# Side-chain substitutions in a minibinder against a YCII-related protein

The target is a YCII-related domain-containing protein from leotiomyceta.

Target sequence: MSASILRSLARPSATPSLGLSTLHQAQRTMATGVVKKEWLAIMPDKPDVLEIRKKVKATHYEGIKPLIASGTLPAGGAIFEKHPVDGEPALFKGSVVVYSAKSIDEVRTIIENDVYATSGVWDLEKAQIIPYVPAVREPLSK

Starting binder: SREEERRQLRRLLRFLEDMLAFQEQMLRQYRARNEKNGTEPSESDRDDEAFYRKLREEYEALKREEQ

Co-folded model of the target and the binder:
């Protein structure tokens, strides 16, 4: 079995690490009306990362707020080995996120900059980014 | 635009509502585990409690903006 790279995800960008000018470029492109598509991203956790995951959780949630507000992250959540049961440990397996972006490269960049990626929670070598067309998505009732 | 700002506010409120519900479930699991085992809350458990309180404060503040 070859040491398969994540097909696009593990490959670093040809440009330097994300900087402010790169983010401004993406925002300007969206303003010009380029059509966004959605991708289903599946990020498995590395082994034994629960304490890291807990430690950086607040940072993760602060980082995704602007994505949620802008509509870049219309859906997402944690995945588990089994549904959590009160009184037992939650057995995290990773994250599943739907991203709305102009290209798969933008999705990779968002994923790679997430604190779950930079702190080593997500196993990016096993992550998948799959073209996705939503058919049903209902807002939560209050 | 004003309409876009309202859409962003609604998305954030929805996220915070879902997050509060999810975080409450996780806190119940930690509390039950600690009670069962007779253990004190860990630093991580206490950080999660503080995180929940901050989320709730943020939600209430944004909810007031919606009104």
């Amino acid at each position: 079995m070859s040491a398969s790279i994540l097909r696009s995800l593990a490959r670093p960008s040809a440009t330097p690490s994300l900087g402010l000018s790169t983010l401004h470029q993406a925002q300007r492109t969206m303003a010009t009306g380029v059509v966004k598509k959605e991708w289903l991203a599946i990020m498995p956790d590395k082994p034994d990362v629960l304490e890291i995951r807990k430690k950086v959780k607040a940072t993760h949630y602060e980082g995704i707020k602007p994505l949620i507000a802008s509509g870049t992250l219309p859906a997402g959540g944690a995945i588990f080995e089994k549904h959590p049961v009160d009184g037992e440990p939650a057995l995290f397996k990773g994250s599943v996120v739907v991203y709305s972006a102009k290209s798969i490269d933008e999705v990779r960049t968002i994923i790679e900059n997430d604190v779950y990626a930079t702190s080593g929670v997500w196993d990016l070598e096993k992550a998948q980014i799959i073209p996705y067309v939503p058919a049903v998505r209902e807002p939560l009732s209050k | 635009s004003r309409e876009e700002e309202r859409r962003q506010l609604r998305r954030l409120l929805r996220f915070l509502e879902d997050m509060l519900a999810f975080q409450e479930q996780m806190l119940r699991q930690y509390r039950a585990r600690n009670e069962k085992n007779g253990t004190e809350p860990s630093e991580s458990d206490r950080d999660d409690e503080a995180f929940y309180r901050k989320l709730r404060e943020e939600y209430e503040a944004l909810k007031r903006e919606e009104q």

All structures and changes in binding described here are computed predictions, and none has been checked by experiment.

1. Q: What does Q23->E do to the starting binder, our first parent? A: It is predicted to be helpful, and this design becomes the parent. Q23, in the binder's first helix, hydrogen-bonds to target K57. Glutamate makes that a salt bridge, adds a hydrogen bond to target Y61 and rests against both residues. A negative charge beside the lysine, with almost no change in size, is the likely advantage.

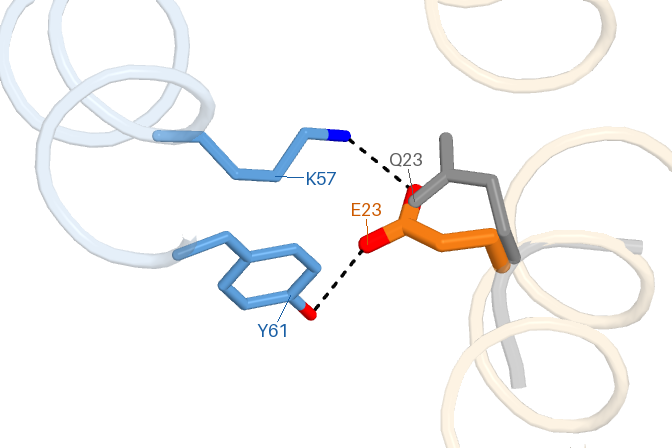
Q23->E beside target K57 and Y61, with the old side chain gray, the new one orange and target residues blue. The close-ups each come from a single predicted structure, whose polar contacts are dashed; the text counts only contacts that most of the models share.

2. Q: How does another glutamate fare, S44->E in the second helix? A: It comes out level in the prediction, so the parent stays. The serine's hydrogen bond to target K54 gives way to a salt bridge and packing, but the new carboxylate also lies near target E51. Attraction and repulsion may cancel.

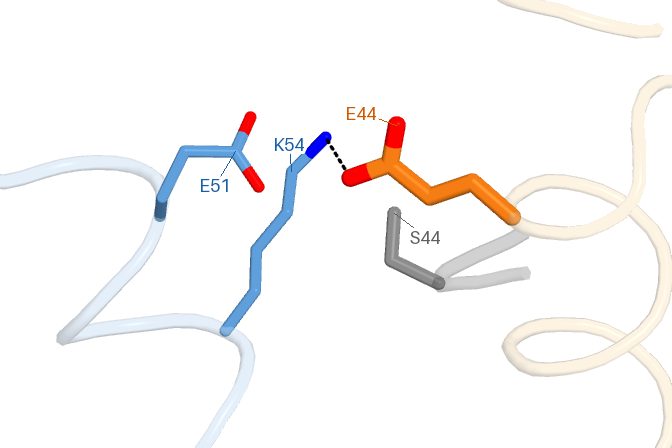
S44->E with target E51 and K54.

3. Q: What happens with Q8->W + F15->E + E58->Y? A: The combination is predicted to be very harmful and is dropped. In the parent, Q8 touches target A69, F15 lies against target I64, K65 and I68, and E58 pairs with target K65. The variant cannot be placed reliably on the target, so its contacts are unknown. Putting a charge against two isoleucines is a plausible cost, though any of the substitutions could contribute.

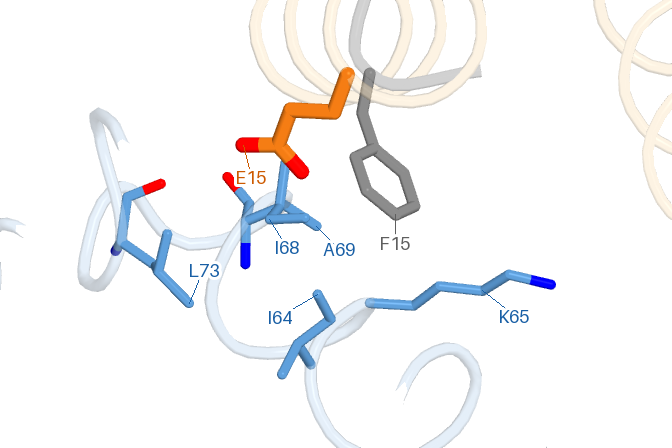
F15->E laid onto the parent's pose, near target I64, K65, I68, A69 and L73.

4. Q: What about Q29->V, late in the first helix? A: It comes out far ahead in the prediction and is carried forward. Glutamine lies along target E88, P89 and A90, hydrogen-bonding to the E88 backbone. Valine instead meets P84, V85 and D86 in the same loop, and its backbone bonds to that of target G87. Binder M26, Y30 and R33 also gain contacts with target F80, A90 and P89, respectively. A compact nonpolar side chain seems to let this whole stretch settle against the loop.

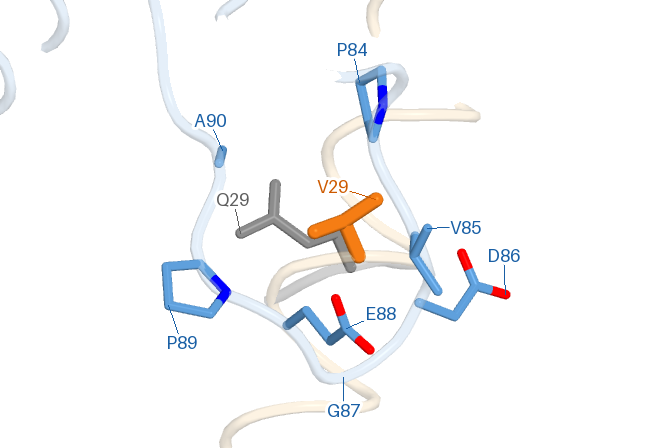
Q29->V beside the target loop from P84 to A90.

5. Q: Does Y52->L, in the second helix, make a difference? A: It is predicted to be harmless but brings no gain, and the parent keeps Y52. Neither side chain has a lasting contact with the target, which probably explains the indifference.

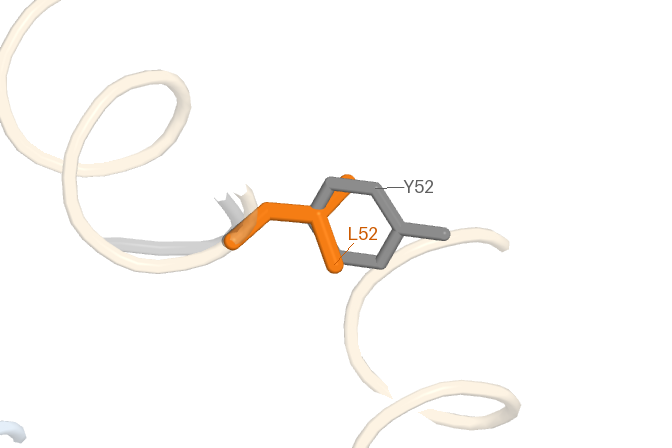
Y52->L, with no target residue close enough to draw.

6. Q: And exchanging one positive residue for another, K36->R? A: This is expected neither to help nor to hurt, and it is not kept. The lysine, far along the first helix, only grazes target G87, and arginine only grazes G87 and E88. No salt bridge forms with that glutamate.

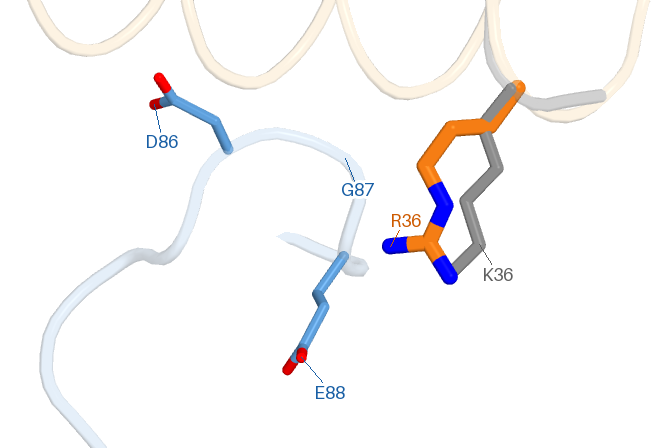
K36->R near target D86, G87 and E88.

7. Q: Where does Y30->W + D48->E + F51->S leave us? A: The design comes out behind in the prediction and is set aside. W30 keeps the tyrosine's contacts with target K54 and A90 and adds L50. E48 retains the salt bridge to target K57 but loses the one to K54. Where F51 covers target K57, A58 and Y61, serine scarcely reaches the last two, and binder V29 also loses its loop packing. Removing the phenyl ring may matter, but its effect is not isolated.

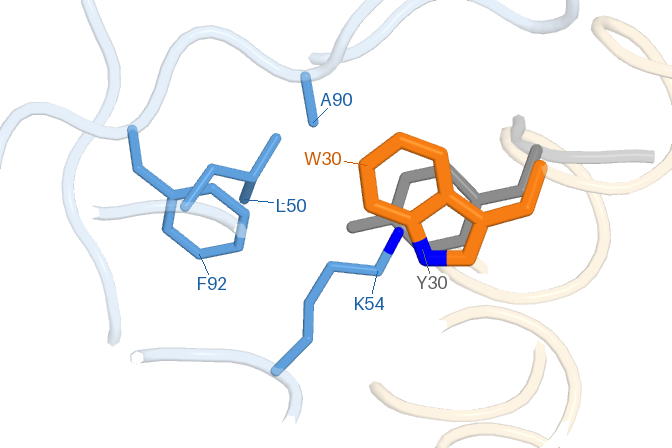
Y30->W with target L50, K54, A90 and F92.

8. Q: What follows from M26->V in the first helix? A: It is expected to hurt badly, so M26 stays. Methionine reaches a hydrophobic cluster formed by target F80, P84 and F92, whereas valine finds no stable contact. The binder shifts, and its V29 loses target P84, V85 and the backbone bond to G87. Valine is nonpolar too, but apparently too short to span the gap.

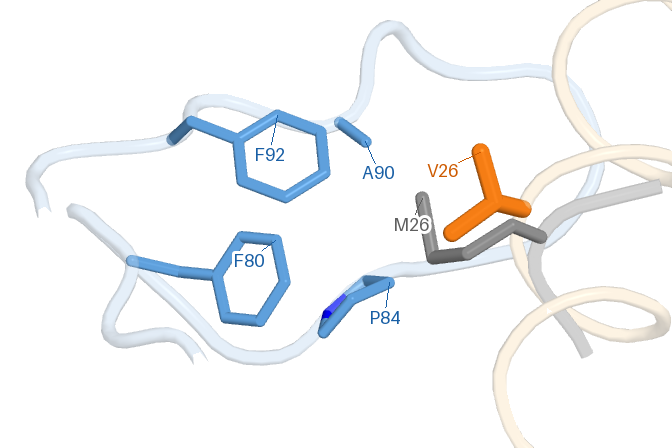
M26->V with target F80, P84, A90 and F92.

9. Q: How does F15->M compare with the parent? A: The two come out about even in the prediction, and F15 is retained. Methionine still leans on target K65 and I68, although it gives up I64. This suggests that a sizeable nonpolar side chain can serve this part of the first helix without being aromatic.

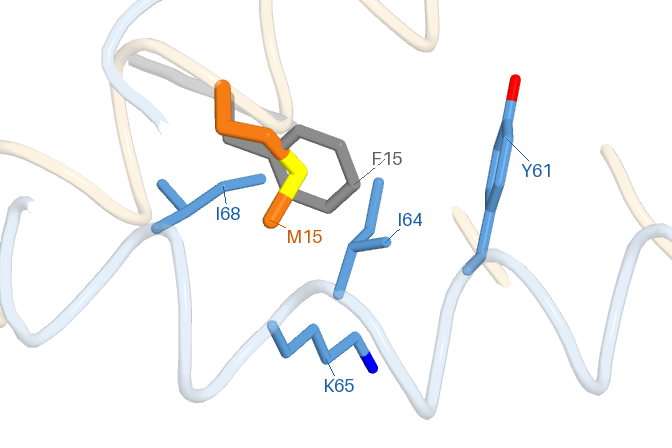
F15->M beside target Y61, I64, K65 and I68.

10. Q: What should we expect of L20->I + R46->L + L55->I? A: Together they are predicted to be helpful, and all three enter the parent. Positions 20 and 46 have no persistent target contact before or after, while I55, unlike the leucine, sits against target Y61. Binder K54 gains a salt bridge to target E62, and binder E58 and R10 gain hydrogen bonds to target Y61 and S141, respectively. Binder M19 leaves Y61. Better seating of the second helix is a reasonable reading, but no single substitution can take the credit.

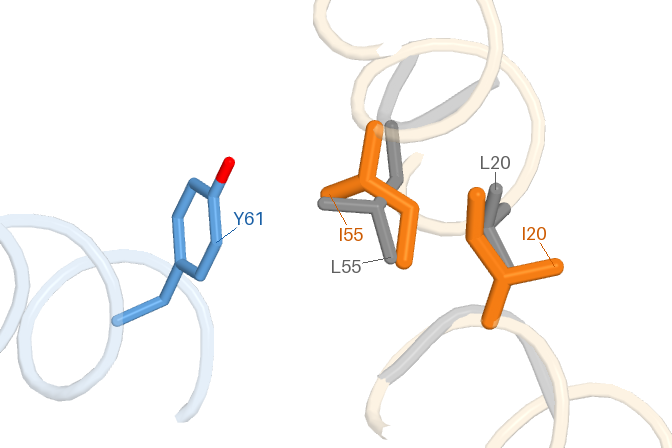
L55->I and L20->I, with target Y61.

11. Q: Suppose we take three aromatics, R11->W + L16->W + E58->Y? A: The design falls far behind in the prediction and is discarded. W11 touches target I68 and L140 but lacks the arginine's contacts with A69 and G71, including a hydrogen bond to the A69 backbone. W16 keeps target Y61 and adds K65. Y58 merely rests on target K65, without the glutamate's salt bridge to it or hydrogen bond to Y61. The added bulk seems a poor trade for those polar links.

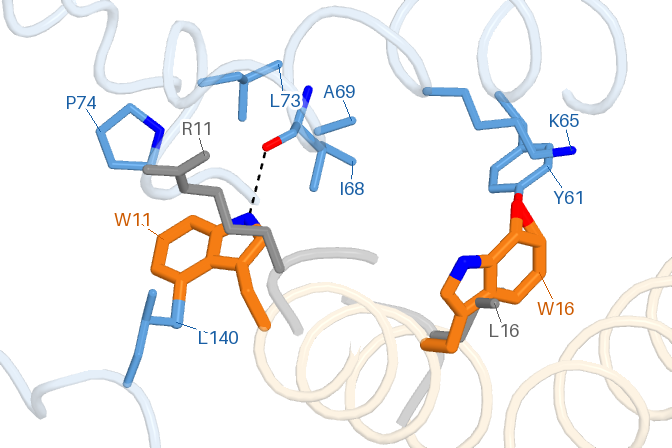
R11->W and L16->W among target residues including Y61, K65, I68, A69 and L140.

12. Q: What is the effect of Q8->Y + Q25->R + Y30->E, all in the first helix? A: It is predicted to be strongly harmful, leaving the parent unchanged. Y8 keeps target A69 and adds L9 and S70, while position 25 only skims the target either way. E30 forms a salt bridge with target K54 but gives up the ring's packing on K54 and A90, and binder V29 loses target P84. Lost packing near the loop may outweigh the additions, though the substitutions cannot be separated.

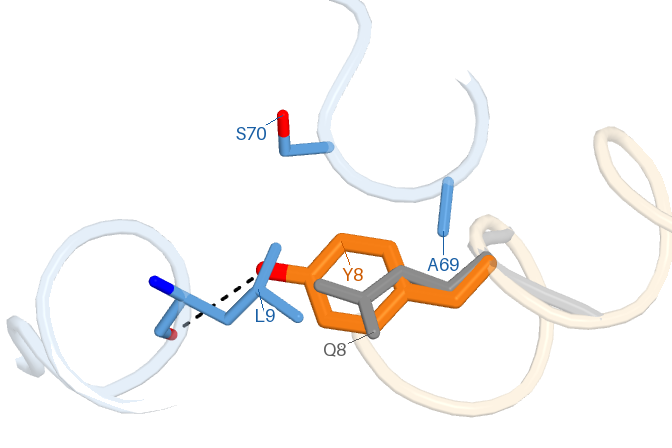
Q8->Y near target L9, A69 and S70, with the parent laid onto the new pose.

13. Q: How about I20->L + M26->I + Y30->N? A: This set is expected to hurt greatly and is not adopted. Position 20 still makes no regular contact. I26 loses target F80, P84 and F92 and just brushes K57, N30 loses the tyrosine's hold on target K54 and A90, and the binder moves. The result fits the need for reach at position 26 suggested by design 8, although N30 may share the blame.

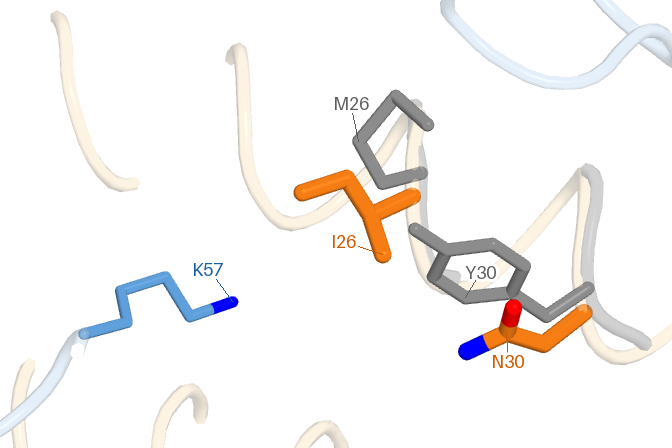
M26->I and Y30->N with target K57, the parent laid onto the new pose.

14. Q: What does L12->F do, early in the first helix? A: It is predicted to be harmful, and leucine remains. L12 fits against target K65 and A69, while phenylalanine keeps K65 and exchanges A69 for I68. Binder M19 regains target Y61, and binder R10 loses its bond to target S141. The ring may suit the surface near A69 less well, but the contacts do not settle the cause.

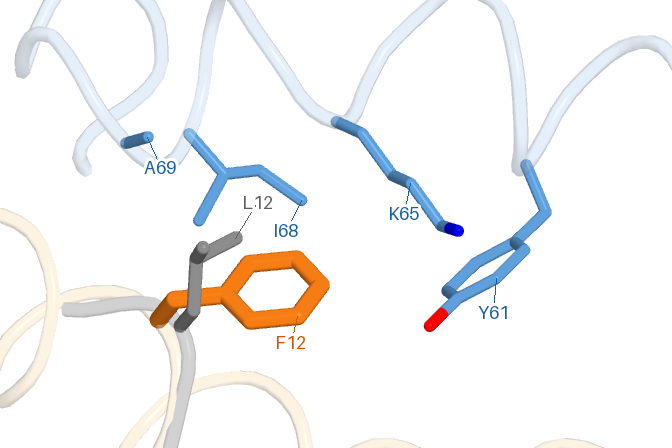
L12->F with target Y61, K65, I68 and A69.

15. Q: And a larger side chain at position 26, M26->W? A: It comes out far behind in the prediction, so methionine is kept. Tryptophan touches the same target F80, P84 and F92 and adds A90, so its own contacts do not explain the result. Elsewhere, binder F22, R10 and R14 lose their links to target A78, S141 and E138, respectively. Perhaps the rigid ring keeps the rest of the helix from seating as it does with flexible methionine.

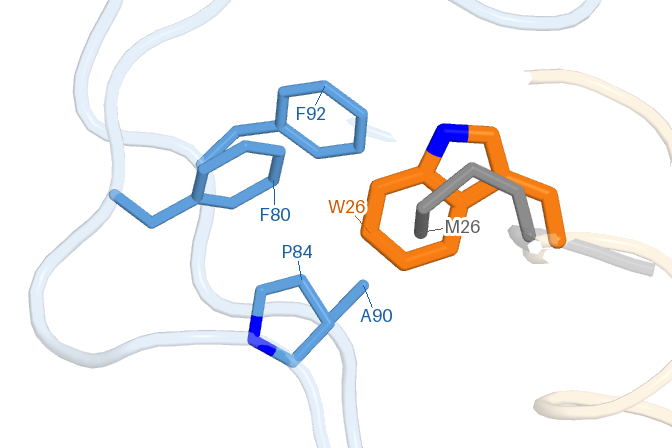
M26->W beside target F80, P84, A90 and F92.

16. Q: What does D48->E do on its own? A: It is predicted to be harmless, without any advantage, and the parent stands. Aspartate forms salt bridges with target K54 and K57, while glutamate touches both but bridges only K57. The links from binder R10 and R14 to target S141 and E138 vanish here too, so they appear dispensable. The setback in design 7 therefore more likely involves its other substitutions.

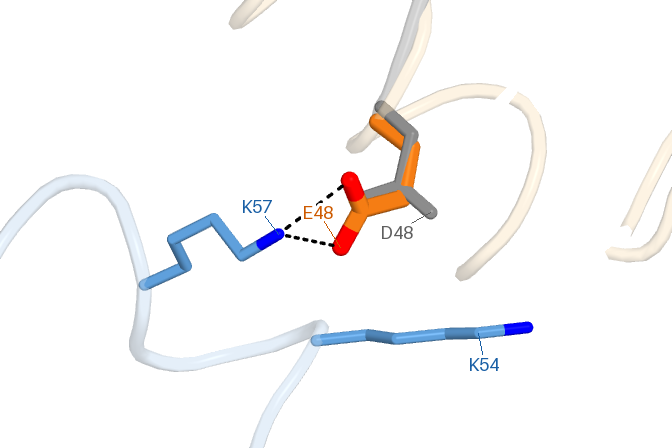
D48->E with target K54 and K57.

17. Q: How does R11->W + R14->Y + V29->T turn out? A: It is expected to hurt severely and is rejected. W11 loses the arginine's grip around target A69 and hardly reaches I68. Y14 trades a salt bridge with target E138 for contact with target R7. Threonine resembles valine in shape but is polar, and T29 only skims the loop, without the backbone bond to target G87. The binder shifts, and a new salt bridge from its R28 to target D86 does not rescue it. Loosening both ends of the first helix is a possible cause.

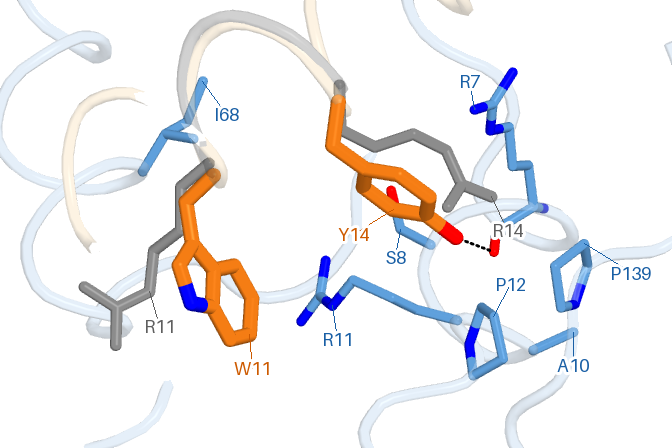
R11->W and R14->Y near target residues including R7, I68 and P139, with the parent laid onto the new pose.

18. Q: What comes of R28->G in the first helix? A: The prediction puts it level with the parent, which keeps R28. Both residues make only glancing contact with target D86, and binder V29 gains a backbone hydrogen bond to that aspartate. The arginine side chain appears to contribute little, and glycine's usual cost to a helix is not evident here.

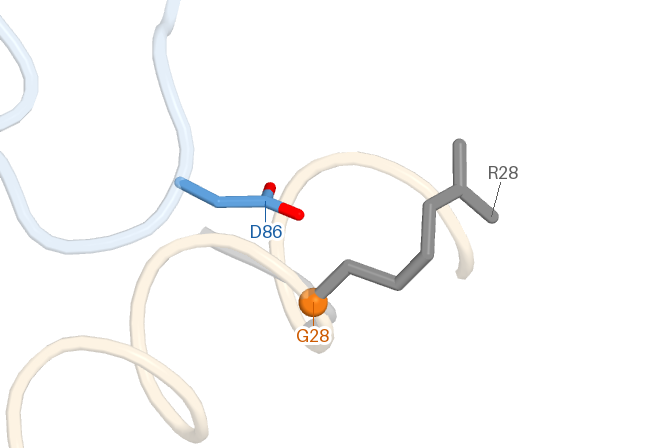
R28->G beside target D86.

The best binder overall is design 10, which carries L20->I + Q23->E + Q29->V + R46->L + L55->I. It comes out far ahead of the starting binder in the prediction, with a confidently modelled interface.

Final binder: SREEERRQLRRLLRFLEDMIAFEEQMLRVYRARNEKNGTEPSESDLDDEAFYRKIREEYEALKREEQ

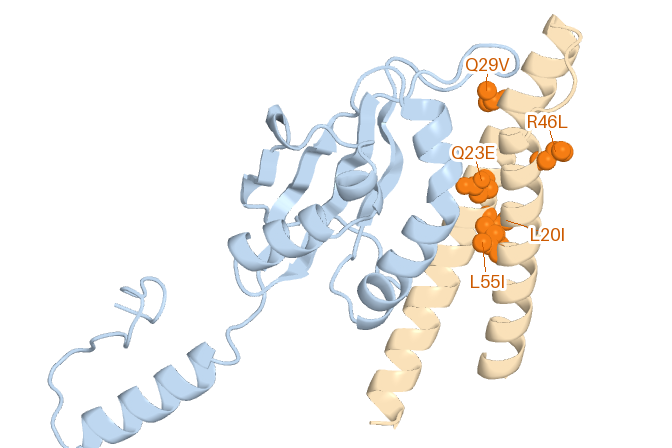
The whole final complex, with the target pale blue, the binder pale orange and side chains that differ from the start as orange spheres.

What, then, does this target want? The predictions favor closely fitted nonpolar side chains around its F80, P84 and F92. Binder position 26 does best with long, flexible methionine, since both valine and tryptophan fare far worse. Compact V29 against the target loop gives the largest predicted gain, with binder F22 and Y30 packing nearby.

Along the target helix from Y61 to A69, the predictions favor leucine over phenylalanine at binder position 12 and accept phenylalanine or methionine at 15, while binder F51 and I55 cover target Y61. They also favor acidic partners for the target's lysines, most clearly binder E23 for K57, with aspartate or glutamate acceptable at 48 and binder E58 facing K65.

Binder R11, Y30, F51 and E58 look worth preserving, and a charge at 15 worth avoiding, although that evidence comes only from combined substitutions. Extra bulk at the interface deserves particular caution: every design that introduces tryptophan comes out behind in the prediction, even when the ring adds contacts.